# Designing an antibody Fv against ThiS

The target is the sulfur carrier protein ThiS from Moorella: MKVLLNGREEDVPTSVTIEQLLNSKKITPGAVIVVVNSEVVKRELWPDFVIKEQDQVEVIRIVGGG

The starting Fv, with each chain numbered sequentially, is: VH: QVQLQQSGDDLVKPGASVKLSCKASGYTFTKYPMDWIKQRPGQGLEWIGRIFVRTRRTYYNEIFKGKATLTVDISSSTAYIQLSSLSSEDSAVYFCARYDVLKSGEDYWGQGTSVTVSS VL: DIQMTQSPASLSASVGETVTITCRTSGDIGDWLAWYQQKQGKSPQLLVYNADDLADGVPSRFSGSGSVTQYTLKISSLQPEDFGNYYCQHFWTDPPTFGGGTKVEIK

In silico complex, binder last:
């Protein structure tokens, strides 16, 4: 299925969860926040938060000093 | 250690229903979805569906919609599959398997329950 | 549904040989593929996930490779405990279908 990931159209598995998507992109869970359709999704919900066709997903790196 | 203990084998009559259980231990039951897989004698594997334990959201293979119903009891760490309107094609071994979203695979499997539908 | 075609359907091999099992898919599955081993009378066990990642406790003589629509499980230096059935499964679209299986027998 198609989703918008950081403004770019991507093909992803149907019924993919946020956690699966981050893992497939080799993204460390503690290093980011995730916004789906303009709403922040808490990390504890990522394993079972199923992304839908044409969802707008933003993965925002948490920037530390240095 | 992760264990999935399935209920004992059943012999059932055509048209009846059966409810199979899968008791989980050795891990946090709500953190992993549970999948169910069918295997007819001498045949391959057929994915039935997935239940996300914490939310109880279900996803079914279309061919099993109306046939299979997946539920869970969180207090007993037990997943269930109910099979309705049984026919000879439902005679099979039914596995529960823990789905690991990080591995994208069924990483631990129960021992299977054999259902035999007699004529 | 994505069709998963395994080949060969069966093979005979001697201990110490290297064998290769192929899973061909009817569409691109983005490397969302797992391999399972099922010994007679037992439940399947996960061997490989994400096409080429070895599951915990699986011997290094097992390896997965491939991409897009063609994936391979290789068993180097076959051991007595490796005889049994092998299945691929994709996780790209619903349903996550299995291949038809490959039976690996002692020659």
């Amino acid at each position: 299925m198609k989703v918008l990931l950081n403004g770019r159209e991507e093909d992803v598995p149907t019924s993919v969860t946020i956690e699966q998507l981050l893992n497939s992109k080799k993204i460390t869970p503690g290093a980011v926040i995730v916004v789906v359709n303009s709403e922040v999704v808490k990390r504890e919900l990522w394993p079972d938060f199923v992304i839908k066709e044409q969802d707008q997903v933003e993965v925002i790196r948490i920037v530390g000093g240095g | 250690q992760v264990q999935l203990q399935q209920s004992g084998d059943d012999l059932v009559k055509p048209g009846a229903s059966v409810k199979l259980s899968c008791k989980a231990s050795g891990y946090t039951f709500t953190k992993y979805p549970m999948d169910w897989i069918k295997q007819r004698p001498g045949q391959g594997l057929e994915w039935i569906g997935r239940i996300f334990v914490r939310t109880r959201r279900t996803y079914y293979n279309e061919i099993f919609k109306g046939k299979a119903t997946l539920t869970v009891d969180i207090s007993s760490s037990t997943a269930y599959i109910q099979l309705s309107s049984l026919s000879s094609e439902d005679s099979a071994v039914y596995f529960c398997a823990r789905y690991d979203v990080l591995k994208s695979g069924e990483d631990y499997w129960g021992q299977g329950t054999s259902v035999t539908v007699s004529s | 549904d994505i069709q998963m075609t395994q080949s060969p359907a069966s093979l005979s091999a001697s201990v110490g040989e290297t064998v290769t099992i192929t899973c061909r898919t009817s569409g691109d599955i983005g490397d969302w593929l797992a391999w399972y081993q099922q010994k007679q009378g037992k439940s399947p066990q996960l061997l490989v996930y994400n096409a080429d990642d070895l599951a915990d406790g699986v011997p290094s003589r097992f390896s997965g490779s491939g991409s897009v629509t063609q994936y391979t499980l290789k068993i180097s230096s076959l051991q007595p405990e490796d005889f049994g059935n092998y299945y691929c499964q994709h996780f790209w679209t619903d349903p996550p279908t299995f291949g038809g299986g490959t039976k690996v027998e002692i020659k």

Nothing here rests on a binding experiment, as every structure and outcome is a prediction.

1. What does one more carbon do in heavy-chain V101L? The variant is predicted to bind better and becomes the parent, the design on which further swaps are made. Valine rests against target E19 and Q20, whereas leucine lies against Q20 and P47 and adds a backbone hydrogen bond to Q20. The longer side chain seems to fit this spot well enough to offset the loss of a hydrogen bond between heavy-chain S104 and target Q20.

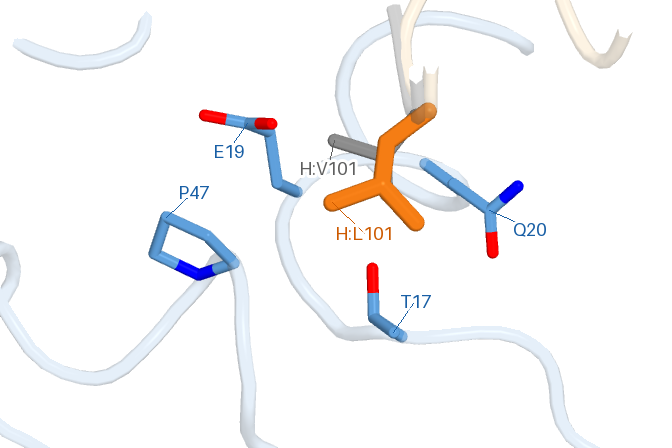
Heavy-chain V101L, with the old side chain in gray, the new one in orange, and target T17, E19, Q20 and P47 in blue. In every panel, a dashed line is a polar contact in that particular model; the text follows the consensus of the predictions, so the two can differ.

2. How does heavy-chain T30K+F52T fare? It is predicted to bind far worse, and the parent stays. T30 has no lasting contact, but the F52 ring covers target T17, D48 and V50. The variant cannot be placed reliably on the target. Losing the ring is the likelier cause, although the two swaps are not separated.

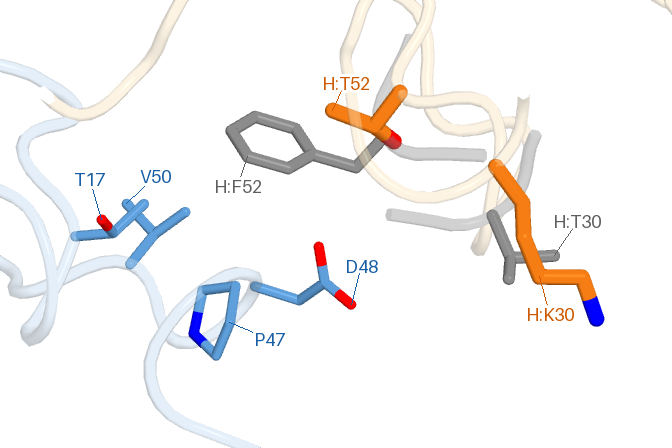
Heavy-chain T30K+F52T, with target T17, P47, D48 and V50.

3. What if light-chain D94R reverses a charge? Predicted binding is far worse, so the swap is dropped. Aspartate sits against target T14 and hydrogen-bonds to S15, while arginine leaves no dependable model of the complex. A short carboxylate readily accepts hydrogen bonds from hydroxyl groups, a role that a long, positive donor probably cannot fill.

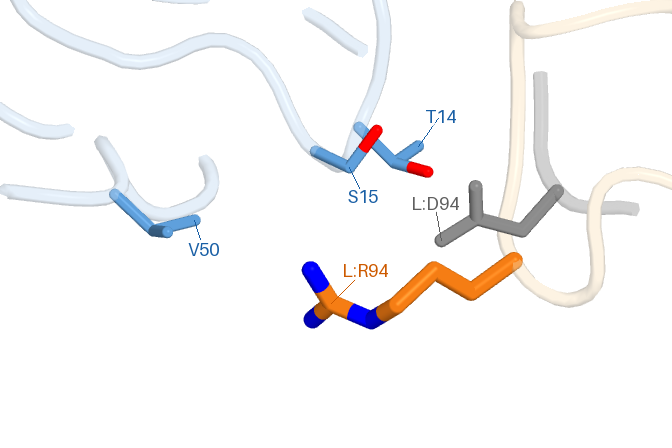
Light-chain D94R, with target T14, S15 and V50.

4. What comes of heavy-chain Y99T+L102R? This pair is predicted to bind far worse and is set aside. In the parent, Y99 hydrogen-bonds to target Q20, and L102 lies along target E19 and N23, with a backbone hydrogen bond to the latter. No convincing bound arrangement emerges for the variant. Threonine may be too short to reach, or arginine may fit poorly against the helix.

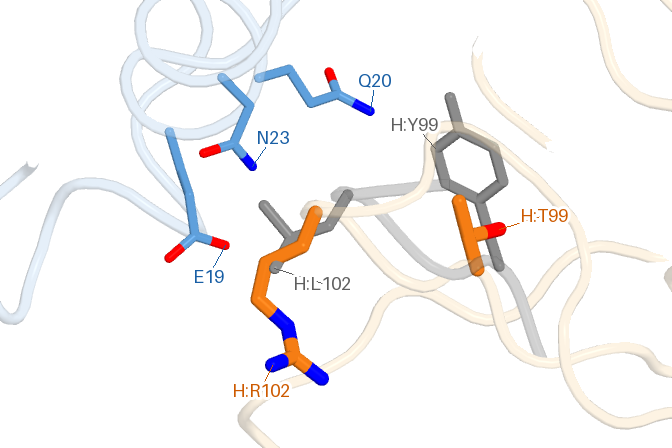
Heavy-chain Y99T+L102R, with target E19, Q20 and N23.

5. Where does light-chain G30S+T93D lead? The variant is predicted to bind better, and both swaps enter the parent. Position 30 has no stable contact before or after. T93 grazes target T14, and D93 grazes M1 as well. Nearby, light-chain W92 gains a backbone hydrogen bond to target T14, and light-chain D94 also gains a hydrogen bond to it. The loop may be better seated, though neither swap can take the credit alone.

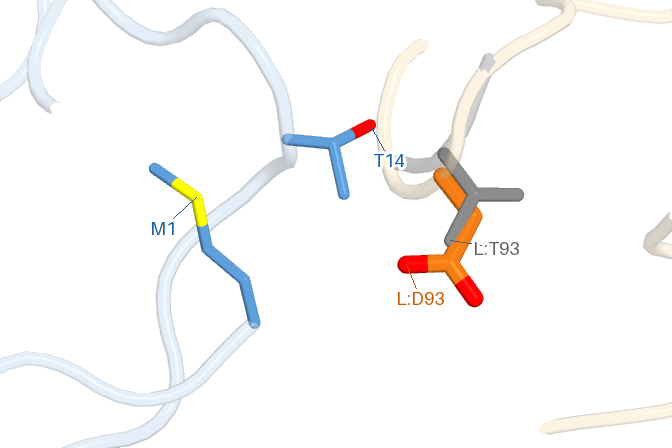
Light-chain T93D, with target M1 and T14.

6. What should we expect from heavy-chain L101V+S104Y? It is predicted to bind far worse, leaving the parent in place. L101 engages target Q20 and P47, while S104 only brushes Q20, and the variant's position on the target is uncertain. Since the starting design accommodates valine at 101, suspicion falls on the bulky tyrosine, which may crowd the helix.

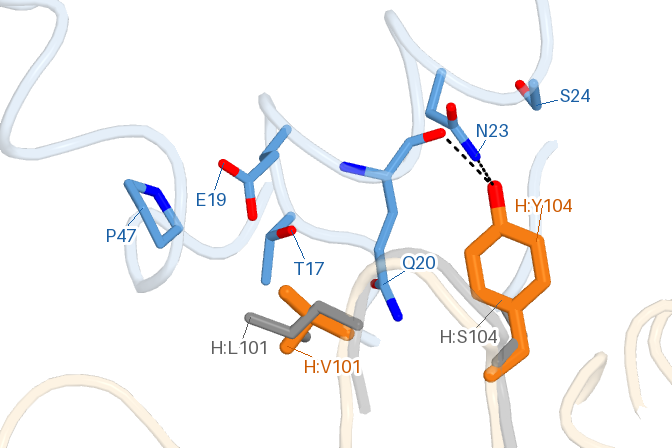
Heavy-chain L101V+S104Y, with target residues including Q20, N23, S24 and P47.

7. And heavy-chain R54W+L101R? The prediction is for far worse binding, and neither swap is kept. Tryptophan cannot reproduce the salt bridge from R54 to target D48, and arginine puts a charge where leucine meets target Q20 and P47. Either could be damaging, but without a trustworthy complex we cannot divide the blame.

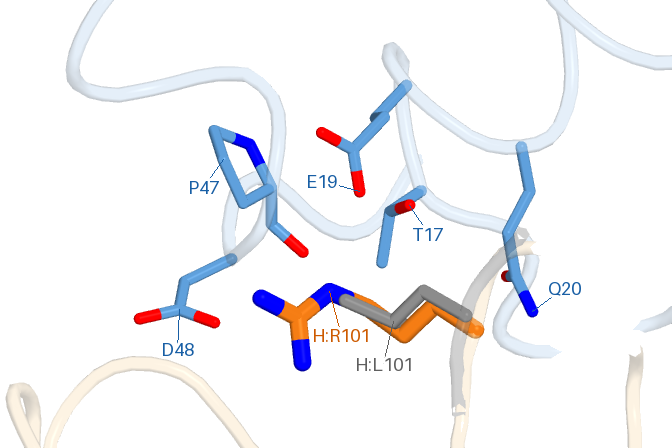
Heavy-chain L101R, with target T17, E19, Q20, P47 and D48.

8. What happens with heavy-chain Y99M+S104D? The variant is predicted to bind worse and is discarded. Methionine only skims target Q20, where tyrosine makes a hydrogen bond. D104 now bonds to that glutamine, and light-chain W32 leans on it. However, heavy-chain L101 loses its backbone bond to target Q20, heavy-chain R54 its packing against target D48, and light-chain D94 a hydrogen bond to target T14. The gains apparently do not cover these losses.

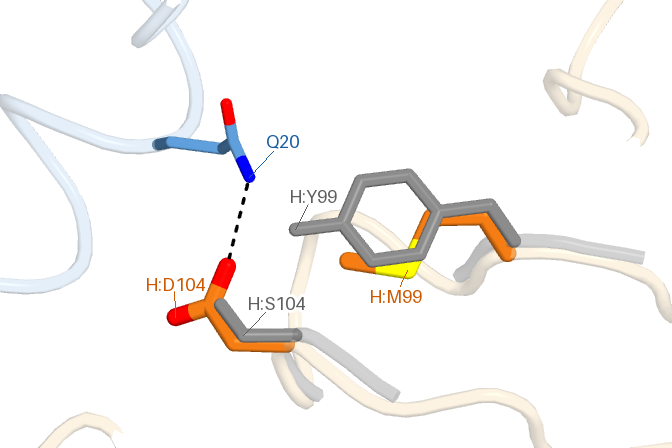
Heavy-chain Y99M+S104D, with target Q20.

9. How does heavy-chain L101K do on its own? It is predicted to bind far worse, so leucine stays. In place of leucine's contacts with target Q20 and P47, there is no well-defined binding mode. Together with the valine and arginine variants, this suggests that the site suits a nonpolar side chain and tolerates positive charge poorly, even with acidic target E19 nearby.

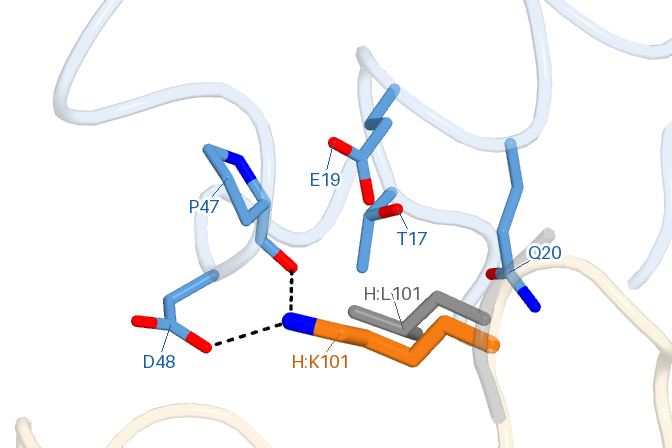
Heavy-chain L101K, with target T17, E19, Q20, P47 and D48.

10. What is the effect of heavy-chain Y59F+L102P? The variant is predicted to bind about as well as the parent, which is retained. Either ring at 59 lies against target S15 and V50. Proline keeps leucine's packing against target E19 and N23 but, lacking an amide hydrogen, is a poorer backbone partner, and the bond to N23 disappears. Heavy-chain R54 also stops packing against target D48. Two gains may compensate: heavy-chain R57 meets target V50, and heavy-chain S104 hydrogen-bonds to target Q20.

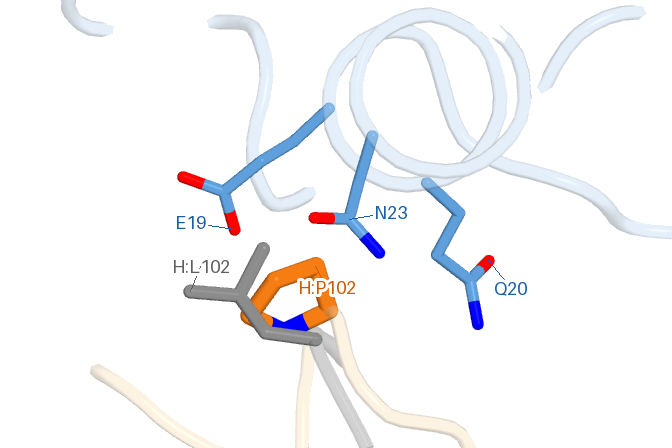
Heavy-chain L102P, with target E19, Q20 and N23.

11. What does a longer side chain do in heavy-chain S104R? Binding is predicted to be worse, and serine remains. Serine has only a glancing contact with target Q20, while arginine hydrogen-bonds to target N23. Yet heavy-chain L102 loses its backbone bond to that same residue, light-chain W32 leaves target S24, and light-chain W92 loses a backbone bond to target T14. Making room for arginine plausibly disturbs both chains.

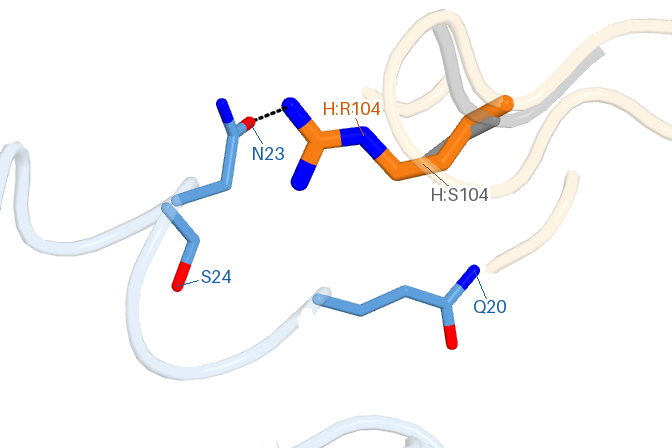
Heavy-chain S104R, with target Q20, N23 and S24.

12. What about heavy-chain T55D + light-chain D94E? The pair is predicted to bind worse and is not carried forward. T55 rests against target D48, but D55 holds no contact, perhaps because the two acids repel. E94 keeps the bond to target S15 and the backbone bond to T14, and packs against S15, but lacks aspartate's other bond to T14. Light-chain W92 also loses a backbone bond to target T14, while heavy-chain R57 gains a hydrogen bond to the backbone of target D48. Either swap could contribute.

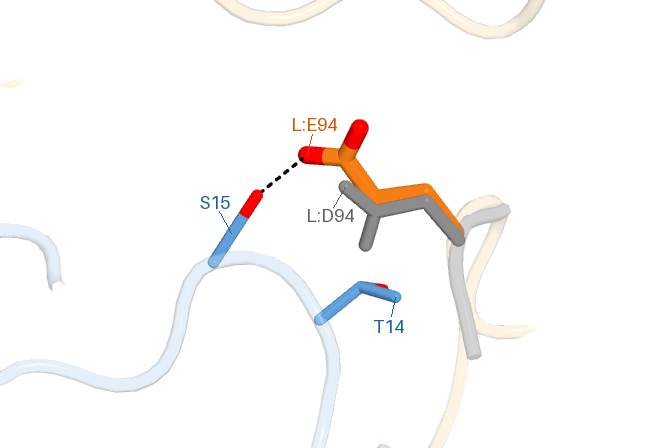
Light-chain D94E, with target T14 and S15.

13. How do two amides fare in heavy-chain T55N + light-chain D31N? This variant is predicted to bind better and takes over as the parent. N55 touches target D48 more lightly than threonine does, and position 31 has no persistent contact in either form. Light-chain D94 trades a hydrogen bond to target T14 for packing, and light-chain W32 loses contact with target S24. These contacts do not explain the gain.

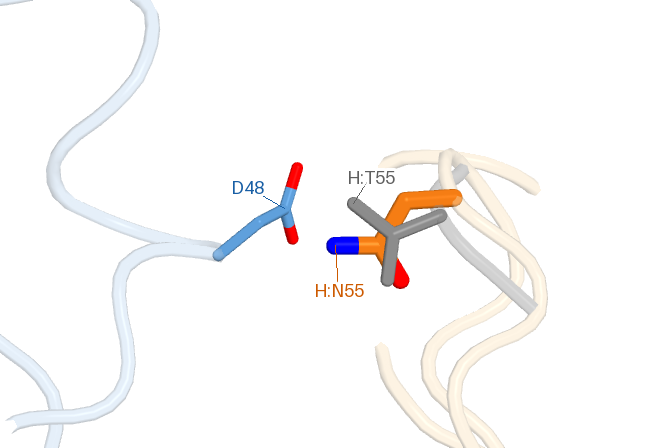
Heavy-chain T55N, with target D48.

14. What follows from enlarging a ring with heavy-chain F52W? The variant is predicted to bind far worse, so phenylalanine is kept. Tryptophan covers the same target residues, T17, D48 and V50, and the only loss is the packing of light-chain D94 against target T14. That hardly accounts for so large a drop, though with the threonine variant it suggests that size and shape matter here.

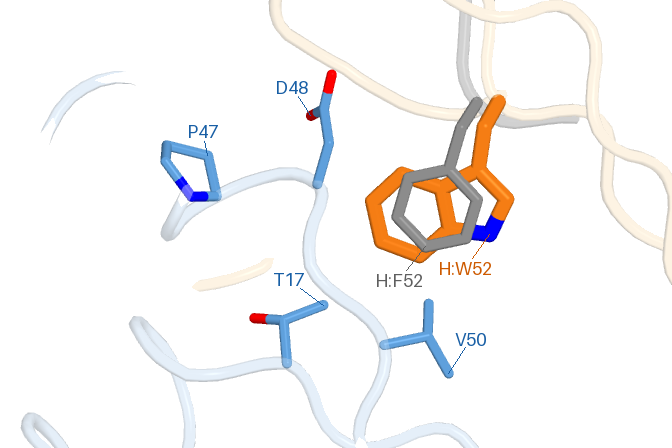
Heavy-chain F52W, with target T17, P47, D48 and V50.

15. What does an added methyl group do in heavy-chain G105A? The variant is predicted to bind better, and alanine joins the parent. Neither residue keeps a contact with the target, but neighbouring heavy-chain S104 regains its hydrogen bond to target Q20. Alanine allows fewer backbone conformations than glycine, so it may steady the loop in a useful shape.

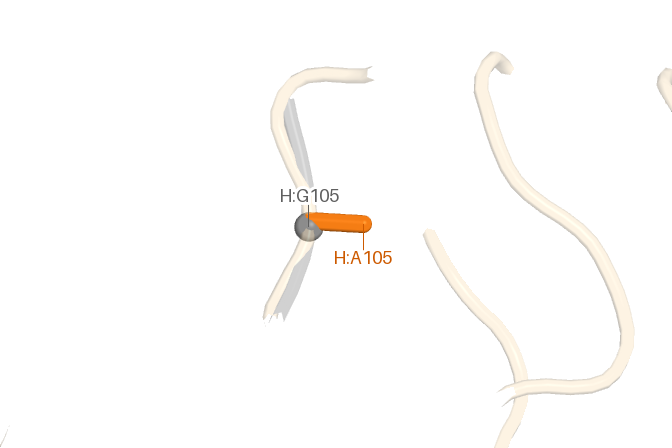
Heavy-chain G105A, with no target residue near enough to be drawn.

16. What if an amide becomes an acid in heavy-chain N55D? Worse binding is predicted, and asparagine stays. Its light contact with target D48 disappears with aspartate. Because the two side chains are almost the same size, charge repulsion is a reasonable inference, and it also fits the earlier variant containing T55D.

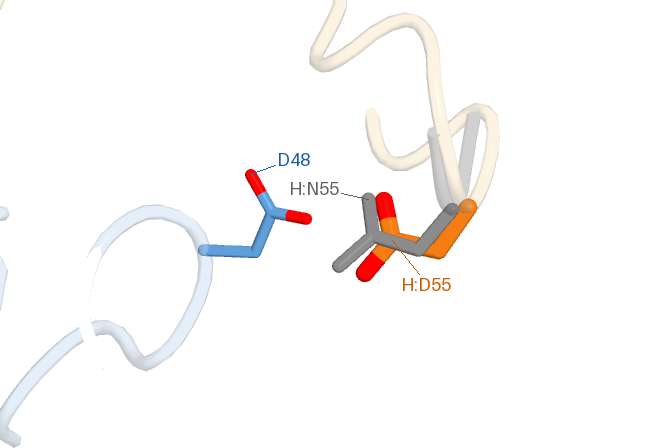
Heavy-chain N55D, with target D48.

The best design overall carries heavy-chain T55N+V101L+G105A and light-chain G30S+D31N+T93D. It is predicted to bind far better than the starting design, with moderate confidence in the modelled interface.

Its sequence is: VH: QVQLQQSGDDLVKPGASVKLSCKASGYTFTKYPMDWIKQRPGQGLEWIGRIFVRNRRTYYNEIFKGKATLTVDISSSTAYIQLSSLSSEDSAVYFCARYDLLKSAEDYWGQGTSVTVSS VL: DIQMTQSPASLSASVGETVTITCRTSGDISNWLAWYQQKQGKSPQLLVYNADDLADGVPSRFSGSGSVTQYTLKISSLQPEDFGNYYCQHFWDDPPTFGGGTKVEIK

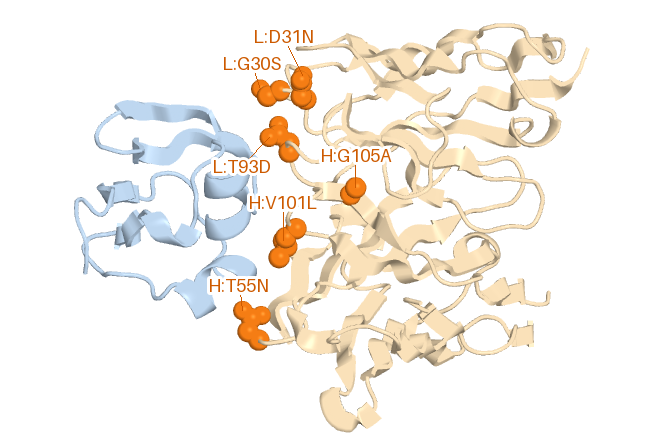
The whole final complex, with the target in pale blue, the binder in pale orange and the side chains that differ from the start as orange spheres.

So what does this target want from a binder? Around target E19, Q20, N23 and P47, the predictions favor leucine at heavy-chain 101, with heavy-chain Y99 and a small S104 hydrogen-bonding to target Q20. Heavy-chain 102 supplies nonpolar packing along the helix, and alanine is preferred to glycine at heavy-chain 105.

Around target T17, D48 and V50, they favor phenylalanine at heavy-chain 52, supported on the same chain by the salt-bridging R54, a neutral residue at 55 and an aromatic ring at 59. Light-chain D94 offers a short hydrogen-bond acceptor to target S15. Light-chain W32 covers target P13 and Q20, and light-chain W92 runs along target D11 to T14, although neither tryptophan is tested by a swap.

The predictions argue against positive charge at heavy-chain 101 or light-chain 94, an acid at heavy-chain 55, bulk at heavy-chain 104 and a larger ring at heavy-chain 52. Replacing heavy-chain R54 or Y99, or shrinking F52, also looks risky, though that evidence comes only from paired swaps.